The starting design was a 114-residue nanobody that sat with all three CDR loops against helices and adjoining loops of its target, a DinB-like domain-containing protein from Bacteroidota. Nothing was measured at the bench: every structure and every effect on binding is a model's prediction.

Target sequence: MDITALQFPIGKWSPKGEYTPEEFQERLNILKNIPAEYRALTENLSHEDLQKQYREGSWTIQQLINHVADMHLLHYIRFKHALTETDPNGVVAKIDAWATMEEAKTAPIAFSLQMIEGTHARWTYLIEQMSEEEFQRGYYHPIRQIYIKLIDALDMGAWHAKHHLEHIKLALGK

Starting nanobody: QVQLVESGGGLVQAGGSLRLSCAASGSLSDALRAGWYRQAPGKQRELVAAINVHGIIKYADSVKGRFTLSRDNAKNTVYLQMNSLKPEDTAVYYCNVFIYKDYWGQGTQVTVSS

Predicted structure:
């Protein structure tokens, strides 16, 4: 399989800008439901399984889960910043540096599954309170070098959750 | 592309009742909010009643105890039961559905005569 297809099993993300009611509902439902999909797929994995990779040299399943917990916390914080500040810089991370910390390689995934569930519960509750004007607010993403409206950040969060769920499935041979 | 069709408006004497209906073209059960606003001549559009995804209903103070909002997800319809109507309730009533954008019906006139 081509290395690009393994790295981006559902393609790269880019901002869409406008969404039909059905497209919006789909993204919101992904954010609401995907923590349960992560738990169902991963909570009973053995130590051996947690060390599996979706390609040679990739992060392990344990690193992937811990990465999702960390980055989705940042996604949620970006929403709160954009709703309380004027066009802020989005919080970013050196994701490879974070994923290769000894803590990220060894932390029990139960902690990260709880973080994902709690973060997504608060994040989707916040989204449910937002006005049309608030969905048009945004932040600057310093690494991507683009301005991201919160409606597109919702789409990016849904993509990112599915993206790494596919990596975990690939690592498991599923 | 949510389309909203209101019905049930009309002329009624003070103390009377009307039931407004709003049929949505789809997605009502997944809407973040749905309900009714009204606008009297020379006034700003104001909330009458709205229900959110958690089933919590908010009423304007001026209608509490007299109006009842309900939703039938199977029929994709929102209802406003208006009892004990007063001349001050005279307005154009608009159905509203919010997803991440507001969608509005064309409005239905309610006139309460003294």
């Amino acid at each position: 399989m081509d290395i690009t297809a393994l790295q981006f099993p559902i393609g790269k993300w880019s901002p869409k800008g406008e969404y039909t009611p059905e497209e919006f509902q789909e993204r919101l439902n992904i954010l609401k439901n995907i923590p349960a999909e992560y738990r169902a797929l991963t909570e009973n994995l053995s130590h051996e399984d947690l060390q599996k990779q979706y390609r040679e040299g990739s992060w392990t399943i344990q690193q992937l889960i811990n990465h999702v917990a960390d980055m989705h916390l940042l996604h949620y914080i970006r929403f709160k910043h954009a709703l309380t500040e004027t066009d802020p810089n989005g919080v970013v991370a050196k994701i490879d540096a974070w994923a290769t910390m000894e803590e990220a390689k060894t932390a029990p995934i139960a902690f990260s599954l709880q973080m994902i569930e709690g973060t997504h519960a608060r994040w989707t509750y916040l989204i449910e309170q937002m006005s049309e004007e608030e969905f048009q607010r945004g932040y600057y993403h310093p690494i991507r070098q683009i301005y991201i409206k919160l409606i597109d950040a919702l789409d990016m969060g849904a993509w990112h959750a599915k993206h790494h769920l596919e990596h975990i499935k690939l690592a498991l041979g599923k | 592309q949510v389309q909203l069709v209101e019905s049930g408006g009309g002329l009624v004497q003070a103390g009377g009742s009307l039931r407004l209906s709003c049929a949505a073209s789809g997605s009502l059960s997944d809407a973040l909010r749905a309900g009714w606003y009204r606008q009297a001549p020379g006034k700003q559009r104001e909330l009458v009643a709205a229900i959110n995804v958690h089933g919590i209903i908010k009423y304007a103070d001026s209608v509490k105890g007299r109006f009842t909002l309900s939703r039938d997800n199977a029929k994709n319809t929102v209802y406003l039961q208006m009892n004990s109507l007063k001349p001050e309730d005279t307005a154009v009533y608009y159905c509203n559905v919010f997803i991440y954008k507001d969608y509005w019906g064309q409005g239905t006139q309610v006139t309460v005569s003294s």

Numbering is sequential along each chain and follows no antibody scheme. In CDR3, the binder's Phe98, Ile99 and Tyr100 covered a largely hydrophobic patch that included target Tyr19, Pro21, Phe24, Phe135 and Ile151, while Lys101 formed a salt bridge with target Glu18. Leu32 and Arg33 of CDR1 joined Val53 and His54 of CDR2 around target Glu128. Each candidate was made from the best design so far, the incumbent, and compared with it.

## Candidate 1: Phe98Gln and Ile99Trp

Phe98Gln with Ile99Trp was superior by the score and became the incumbent. Phe98 had lain against target Met130, Ser131, Glu132 and Phe135. Glutamine kept the Ser131 contact and hydrogen-bonded to the Met130 backbone, while binder Leu32 gained contact with target Phe135. Trp99 met target Pro21 and Phe24, as isoleucine had. The new bond or the broader ring may have helped.

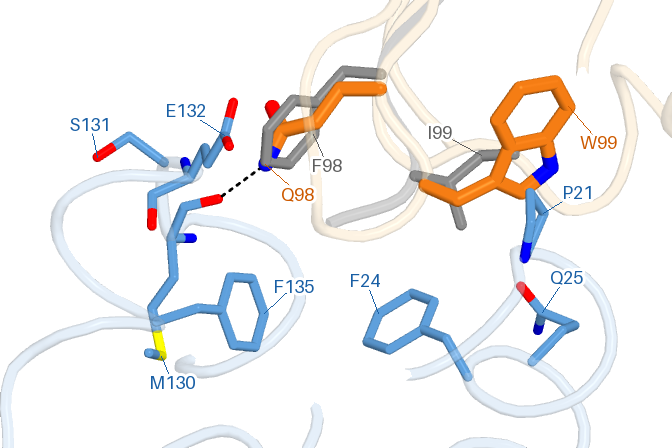
Phe98Gln and Ile99Trp near target Pro21, Phe24 and Met130, with old side chains gray, new ones orange and target residues blue. Here and below, any dashes link polar atoms that lie close in one sampled model; the text counts only contacts that most of the models share.

## Candidate 2: Asp30Leu and Tyr100Asp

Pairing Asp30Leu with Tyr100Asp gave a far inferior score, and the nanobody could not be placed reliably. Asp30 had rested on target Gln25, and Tyr100 on target Tyr19, Phe24, Phe135 and Ile151. A short, charged aspartate probably suits that hydrophobic patch poorly, although Leu30 may share the blame.

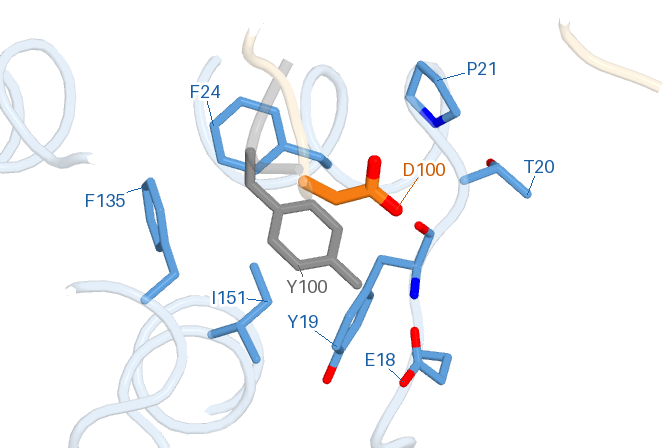
Tyr100Asp, laid onto the earlier pose, near target Tyr19, Phe24, Phe135 and Ile151.

## Candidate 3: Leu32Tyr and Arg33Tyr

The CDR1 edits Leu32Tyr and Arg33Tyr were far inferior by the score. No dependable pose emerged, so only the old contacts offer clues. Leu32 had nestled among target Phe24, Glu128 and Phe135, and Arg33 had hydrogen-bonded to the target backbone at Glu128 and Met130. Two rigid rings may have crowded the site and broken those bonds.

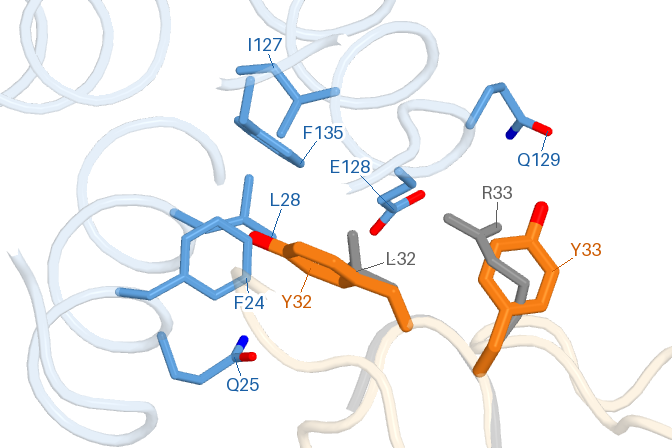
Leu32Tyr and Arg33Tyr, laid onto the earlier pose, near target Phe24, Glu128 and Phe135.

## Candidate 4: Tyr100Trp

Tyr100Trp alone proved superior by the score and was carried forward. Tryptophan preserved tyrosine's packing against target Tyr19, Phe24, Phe135 and Ile151 and its hydrogen bond to the Tyr19 backbone, and added packing against Glu18. The indole plausibly covered more of the patch while still offering a hydrogen-bond donor.

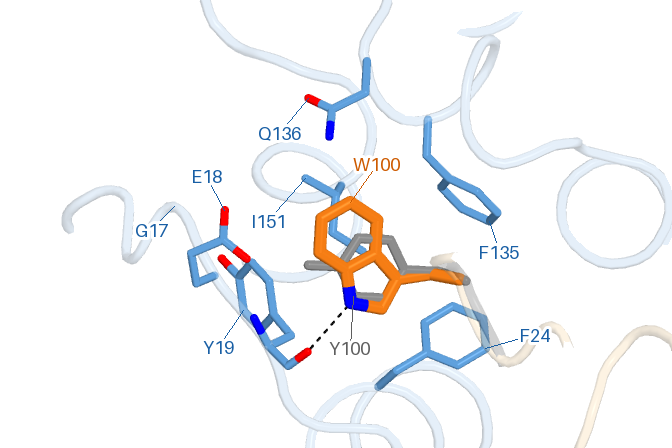
Tyr100Trp among target Glu18, Tyr19, Phe24, Phe135 and Ile151.

## Candidate 5: Asp30His and Val53Lys

With Asp30His and Val53Lys the score was essentially level, so the incumbent stayed. Histidine reproduced aspartate's packing and hydrogen bond with target Gln25. Lys53 still touched target Glu128 but brought its positive charge near target Lys32, and binder Arg33 lost its bond to the Glu128 backbone. Any attraction to the glutamate may have been offset.

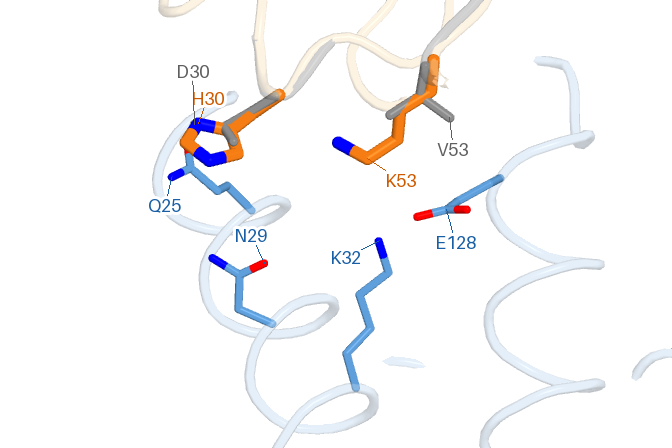
Asp30His and Val53Lys near target Gln25, Lys32 and Glu128.

## Candidate 6: His54Asn and Tyr103Asp

His54Asn plus Tyr103Asp was inferior by the score. In the incumbent, His54 leaned on target Tyr125 and hydrogen-bonded to Glu128, while Tyr103 touched target Pro21. Neither smaller replacement held a steady contact, and binder Gln98 came away from target Ser131. Lost reach at either position could explain the decline.

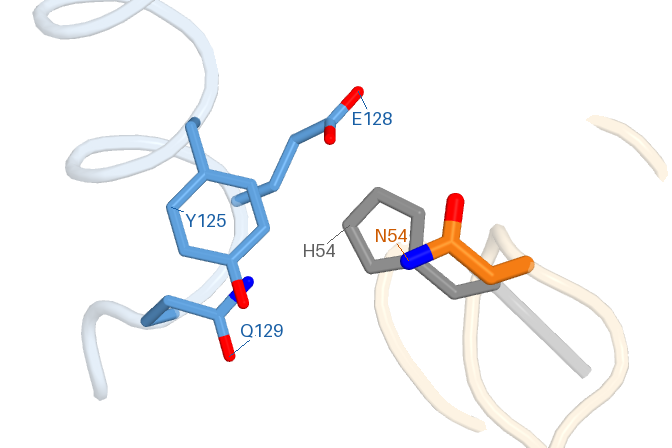
His54Asn beside target Tyr125, Glu128 and Gln129.

## Candidate 7: Ser27Pro and Asp30Gly

Ser27Pro and Asp30Gly together earned a superior score, and both entered the incumbent. Serine had only grazed target Gln25, whereas proline lay against Pro21, Glu22 and Gln25. Gly30 surrendered aspartate's hydrogen bond to target Gln25, but binder Ser29 formed one instead; binder Tyr103 left target Pro21. Proline restricts a backbone and glycine frees it, so the pair may have resettled CDR1 against the helix.

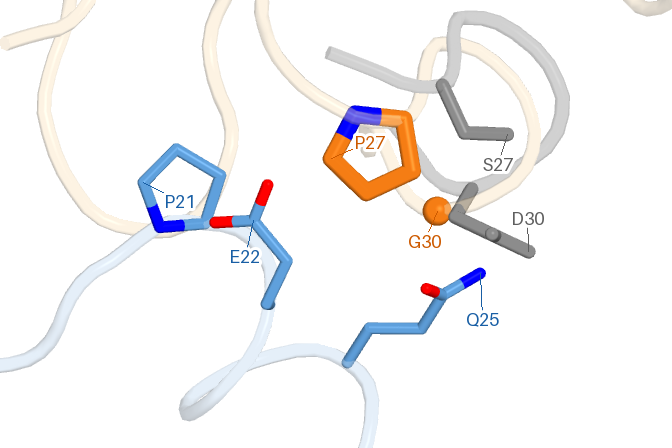
Ser27Pro and Asp30Gly alongside target Pro21, Glu22 and Gln25.

## Candidate 8: Leu32Ala

By the score, Leu32Ala was far inferior. Alanine lost leucine's packing against target Phe24 and Phe135 and merely brushed Glu128 and Met130. Binder Pro27, Ser29 and Arg33 each lost a contact too, and a new backbone bond between Trp100 and target Glu132 did not compensate. This lone edit suggests that leucine's bulk both filled a hydrophobic space and braced CDR1.

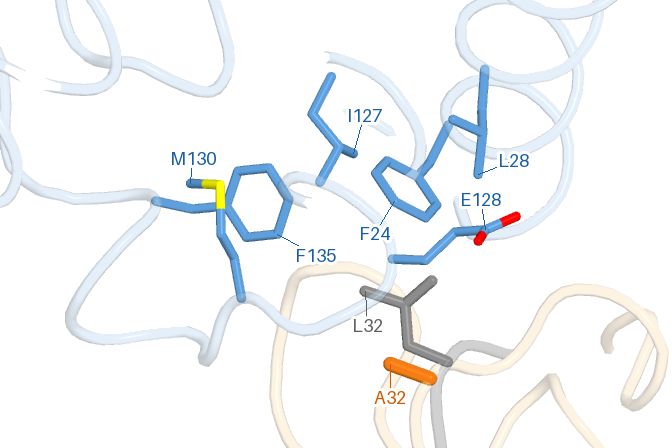
Leu32Ala among target Phe24, Glu128, Met130 and Phe135.

## Candidate 9: Asp102Ile

Asp102Ile left the score about unchanged and was not adopted. Isoleucine replaced a negative charge near target Glu132 with packing against that residue, and the hydrogen bond from the binder's backbone persisted. Relieving repulsion might be expected to help, and the contacts do not explain why it did not.

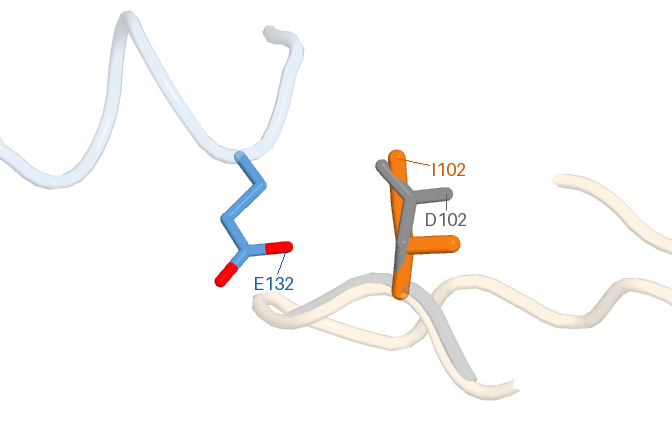
Asp102Ile next to target Glu132.

## Candidate 10: Leu32Phe and Val53Asn

The candidate carrying Leu32Phe and Val53Asn was far inferior by the score. Phenylalanine kept leucine's partners and also reached target Leu28 and Ile127, while Asn53 retained little of valine's contact with target Glu128. Binder Pro27 left target Pro21, and binder Ser29 and Arg33 each lost a hydrogen bond. The ring may have won its contacts by displacing CDR1, though its effect cannot be separated from that of Asn53.

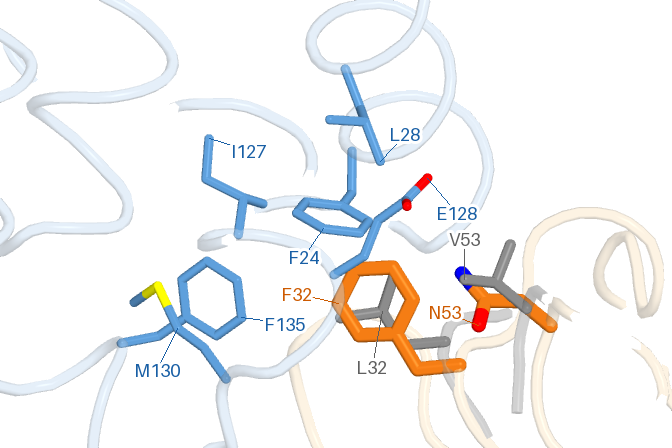
Leu32Phe and Val53Asn near target Phe24, Leu28, Ile127 and Glu128.

## Candidate 11: Gly26His

Gly26His scored on a par with the incumbent and was set aside. Where glycine had scarcely reached target Pro21 and Glu22, histidine rested on both and hydrogen-bonded to Glu22. However, binder Pro27 lost its packing against target Pro21, Glu22 and Gln25, so one residue apparently just took over from its neighbour.

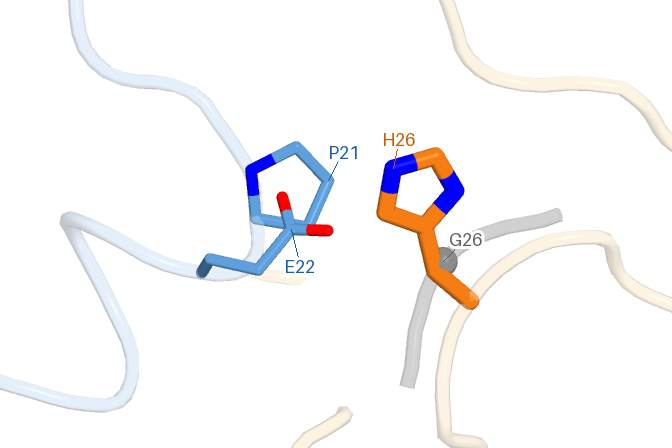
Gly26His beside target Pro21 and Glu22.

## Candidate 12: Gly30Gln and Asp102Tyr

Combining Gly30Gln with Asp102Tyr produced an inferior score. Gln30 pressed against target Gln25, which glycine had only skimmed, and hydrogen-bonded to target Asn29. Tyr102 exchanged like-charge proximity to target Glu132 for packing. Although binder Tyr103 regained target Pro21, binder Pro27, Ser29 and Arg33 each lost a contact. Since isoleucine at 102 had been neutral, disturbance of CDR1 by Gln30 is a plausible but unproven cause.

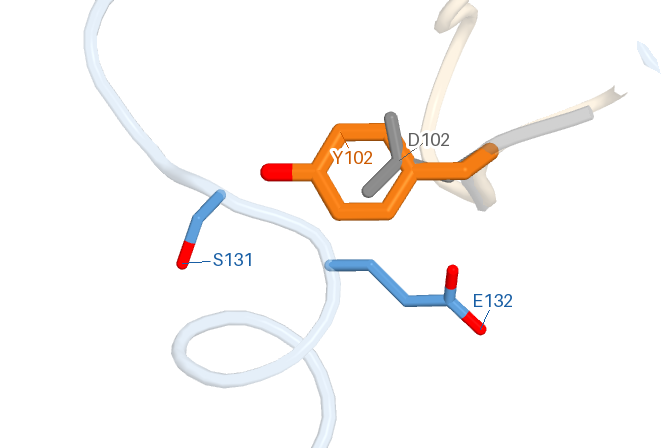
Asp102Tyr beside target Ser131 and Glu132.

## Candidate 13: His54Asn and Trp100Glu

His54Asn with Trp100Glu came out far inferior by the score. Asn54 lost histidine's contact with target Tyr125 and its bond to Glu128. Of tryptophan's target partners, Glu100 kept only Phe24 and Ile151. Binder Tyr103 touched target Pro21 again, but the salt bridge from Lys101 to target Glu18 disappeared. As in candidate 2, an acid at 100 looked ill-suited, though again it was not tested alone.

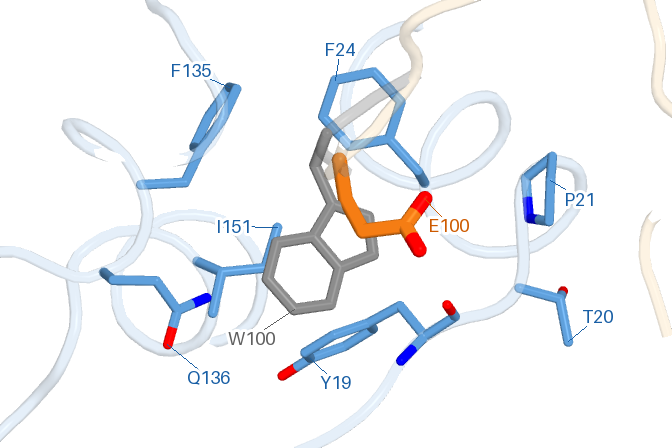
Trp100Glu among target Tyr19, Phe24, Phe135 and Ile151.

## Candidate 14: Leu32Met

The single edit Leu32Met was inferior by the score. Methionine still met target Phe24 and Glu128 but missed Phe135, and the hydrogen bonds from binder Ser29 and Arg33 vanished. Both side chains are hydrophobic and similar in size, so leucine's branched shape probably mattered.

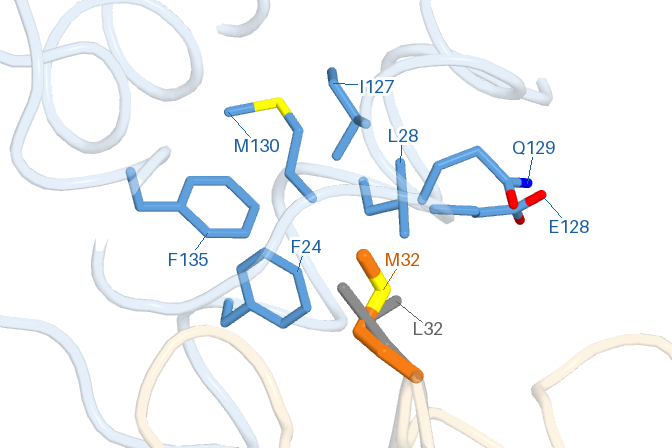
Leu32Met among target Phe24, Glu128 and Phe135.

## Candidate 15: Leu32Pro and Arg33Tyr

Leu32Pro and Arg33Tyr yielded a far inferior score and no trustworthy pose. Proline constrains the backbone and lacks leucine's reach toward target Phe24 and Phe135. Tyrosine is unlikely to reproduce arginine's bonds to the target backbone at Glu128 and Met130. Either edit could have unseated the loop.

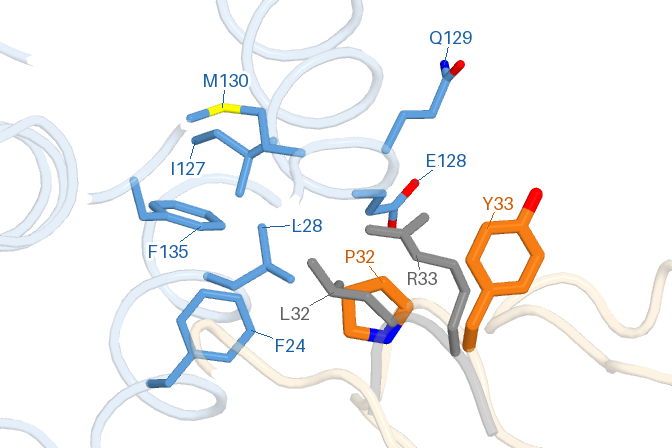
Leu32Pro and Arg33Tyr near target Phe24, Glu128, Met130 and Phe135.

## Candidate 16: Gln98Leu and Trp99Ile

Gln98Leu, together with the reversion Trp99Ile, was inferior by the score. Leu98 touched target Glu132 instead of Ser131, and its nonpolar side chain could not bond to the Met130 backbone. Ile99 kept target Pro21 and Phe24, yet binder Pro27 lost its packing. This supports the pair from candidate 1 without showing which member mattered more.

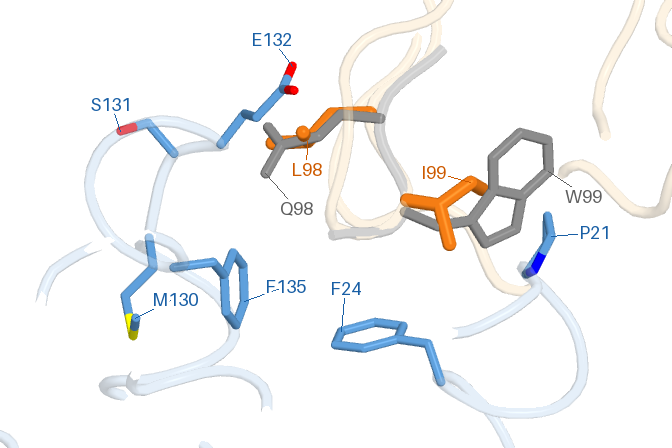
Gln98Leu and Trp99Ile near target Pro21, Phe24, Met130 and Glu132.

## Candidate 17: Leu32Arg and Val53Tyr

After Leu32Arg and Val53Tyr, the score was far inferior and the nanobody's placement uncertain. In the old pose, arginine would bring a charge against target Phe24 and Phe135, where burial is likely to be costly. Tyrosine would also add bulk where valine had met target Glu128.

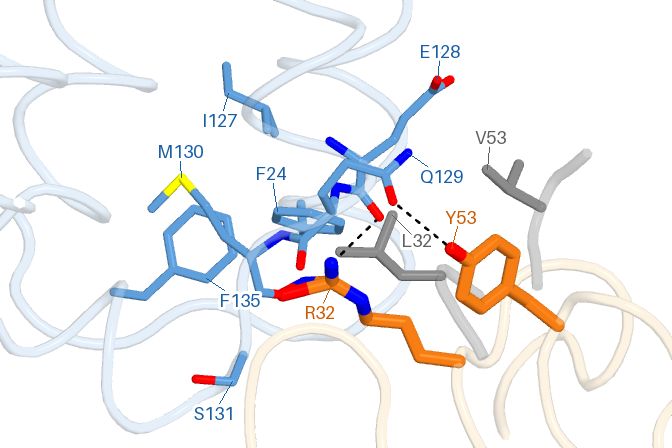
Leu32Arg and Val53Tyr near target Phe24, Glu128 and Phe135.

## Candidate 18: Ser29Lys and Leu32Tyr

Ser29Lys with Leu32Tyr was far inferior by the score, leaving no reliable pose to inspect. Lysine may have forfeited serine's hydrogen bond to target Gln25. Tyr32 had now fared badly with and without binder Arg33, consistent with a poor fit beside target Phe24 and Phe135, though it always came with another edit.

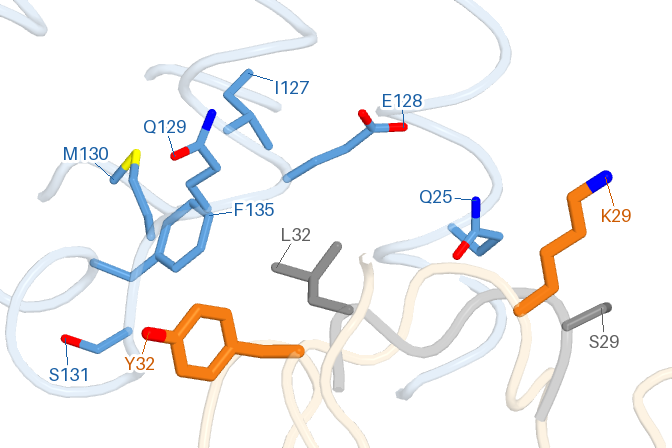
Ser29Lys and Leu32Tyr near target Gln25, Glu128 and Phe135.

## The final design and what the target favors

The best design was candidate 7, carrying Ser27Pro, Asp30Gly, Phe98Gln, Ile99Trp and Tyr100Trp. It was far superior to the start by the score, and its interface was predicted with confidence.

Final nanobody: QVQLVESGGGLVQAGGSLRLSCAASGPLSGALRAGWYRQAPGKQRELVAAINVHGIIKYADSVKGRFTLSRDNAKNTVYLQMNSLKPEDTAVYYCNVQWWKDYWGQGTQVTVSS

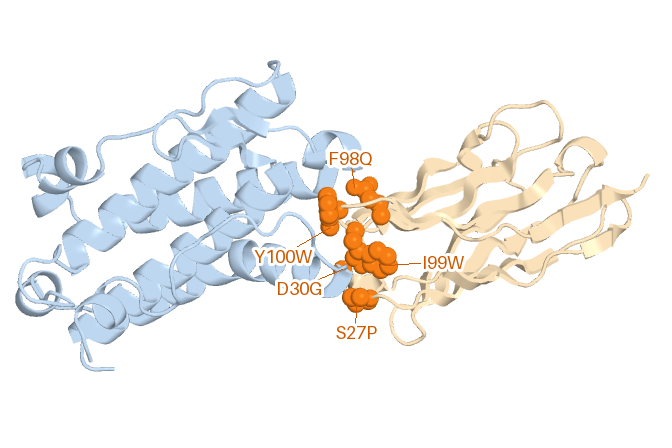
The final complex, with the target pale blue, the binder pale orange and side chains that differ from the start as orange spheres.

The predictions favor a binder that meets target Phe24 and Phe135 with leucine at 32 and a large aromatic, preferably tryptophan, at 100. Around that core they favor hydrogen-bond donors: Arg33 and Gln98 for the target backbone around Met130, and His54 for target Glu128. Trp99 covers target Pro21 and Phe24, while Pro27 with Gly30 appears to let Ser29 reach target Gln25. These surrounding preferences rest on paired edits, and Lys101, which pairs with target Glu18, was never varied.

The predictions argue against replacing binder Leu32 with anything smaller, aromatic, charged or even similarly sized but unbranched, and against an acid at 100. Extra contacts at binder positions 26, 30 and 102 brought no predicted gain in binding, so a new contact should be weighed against what its neighbours lose.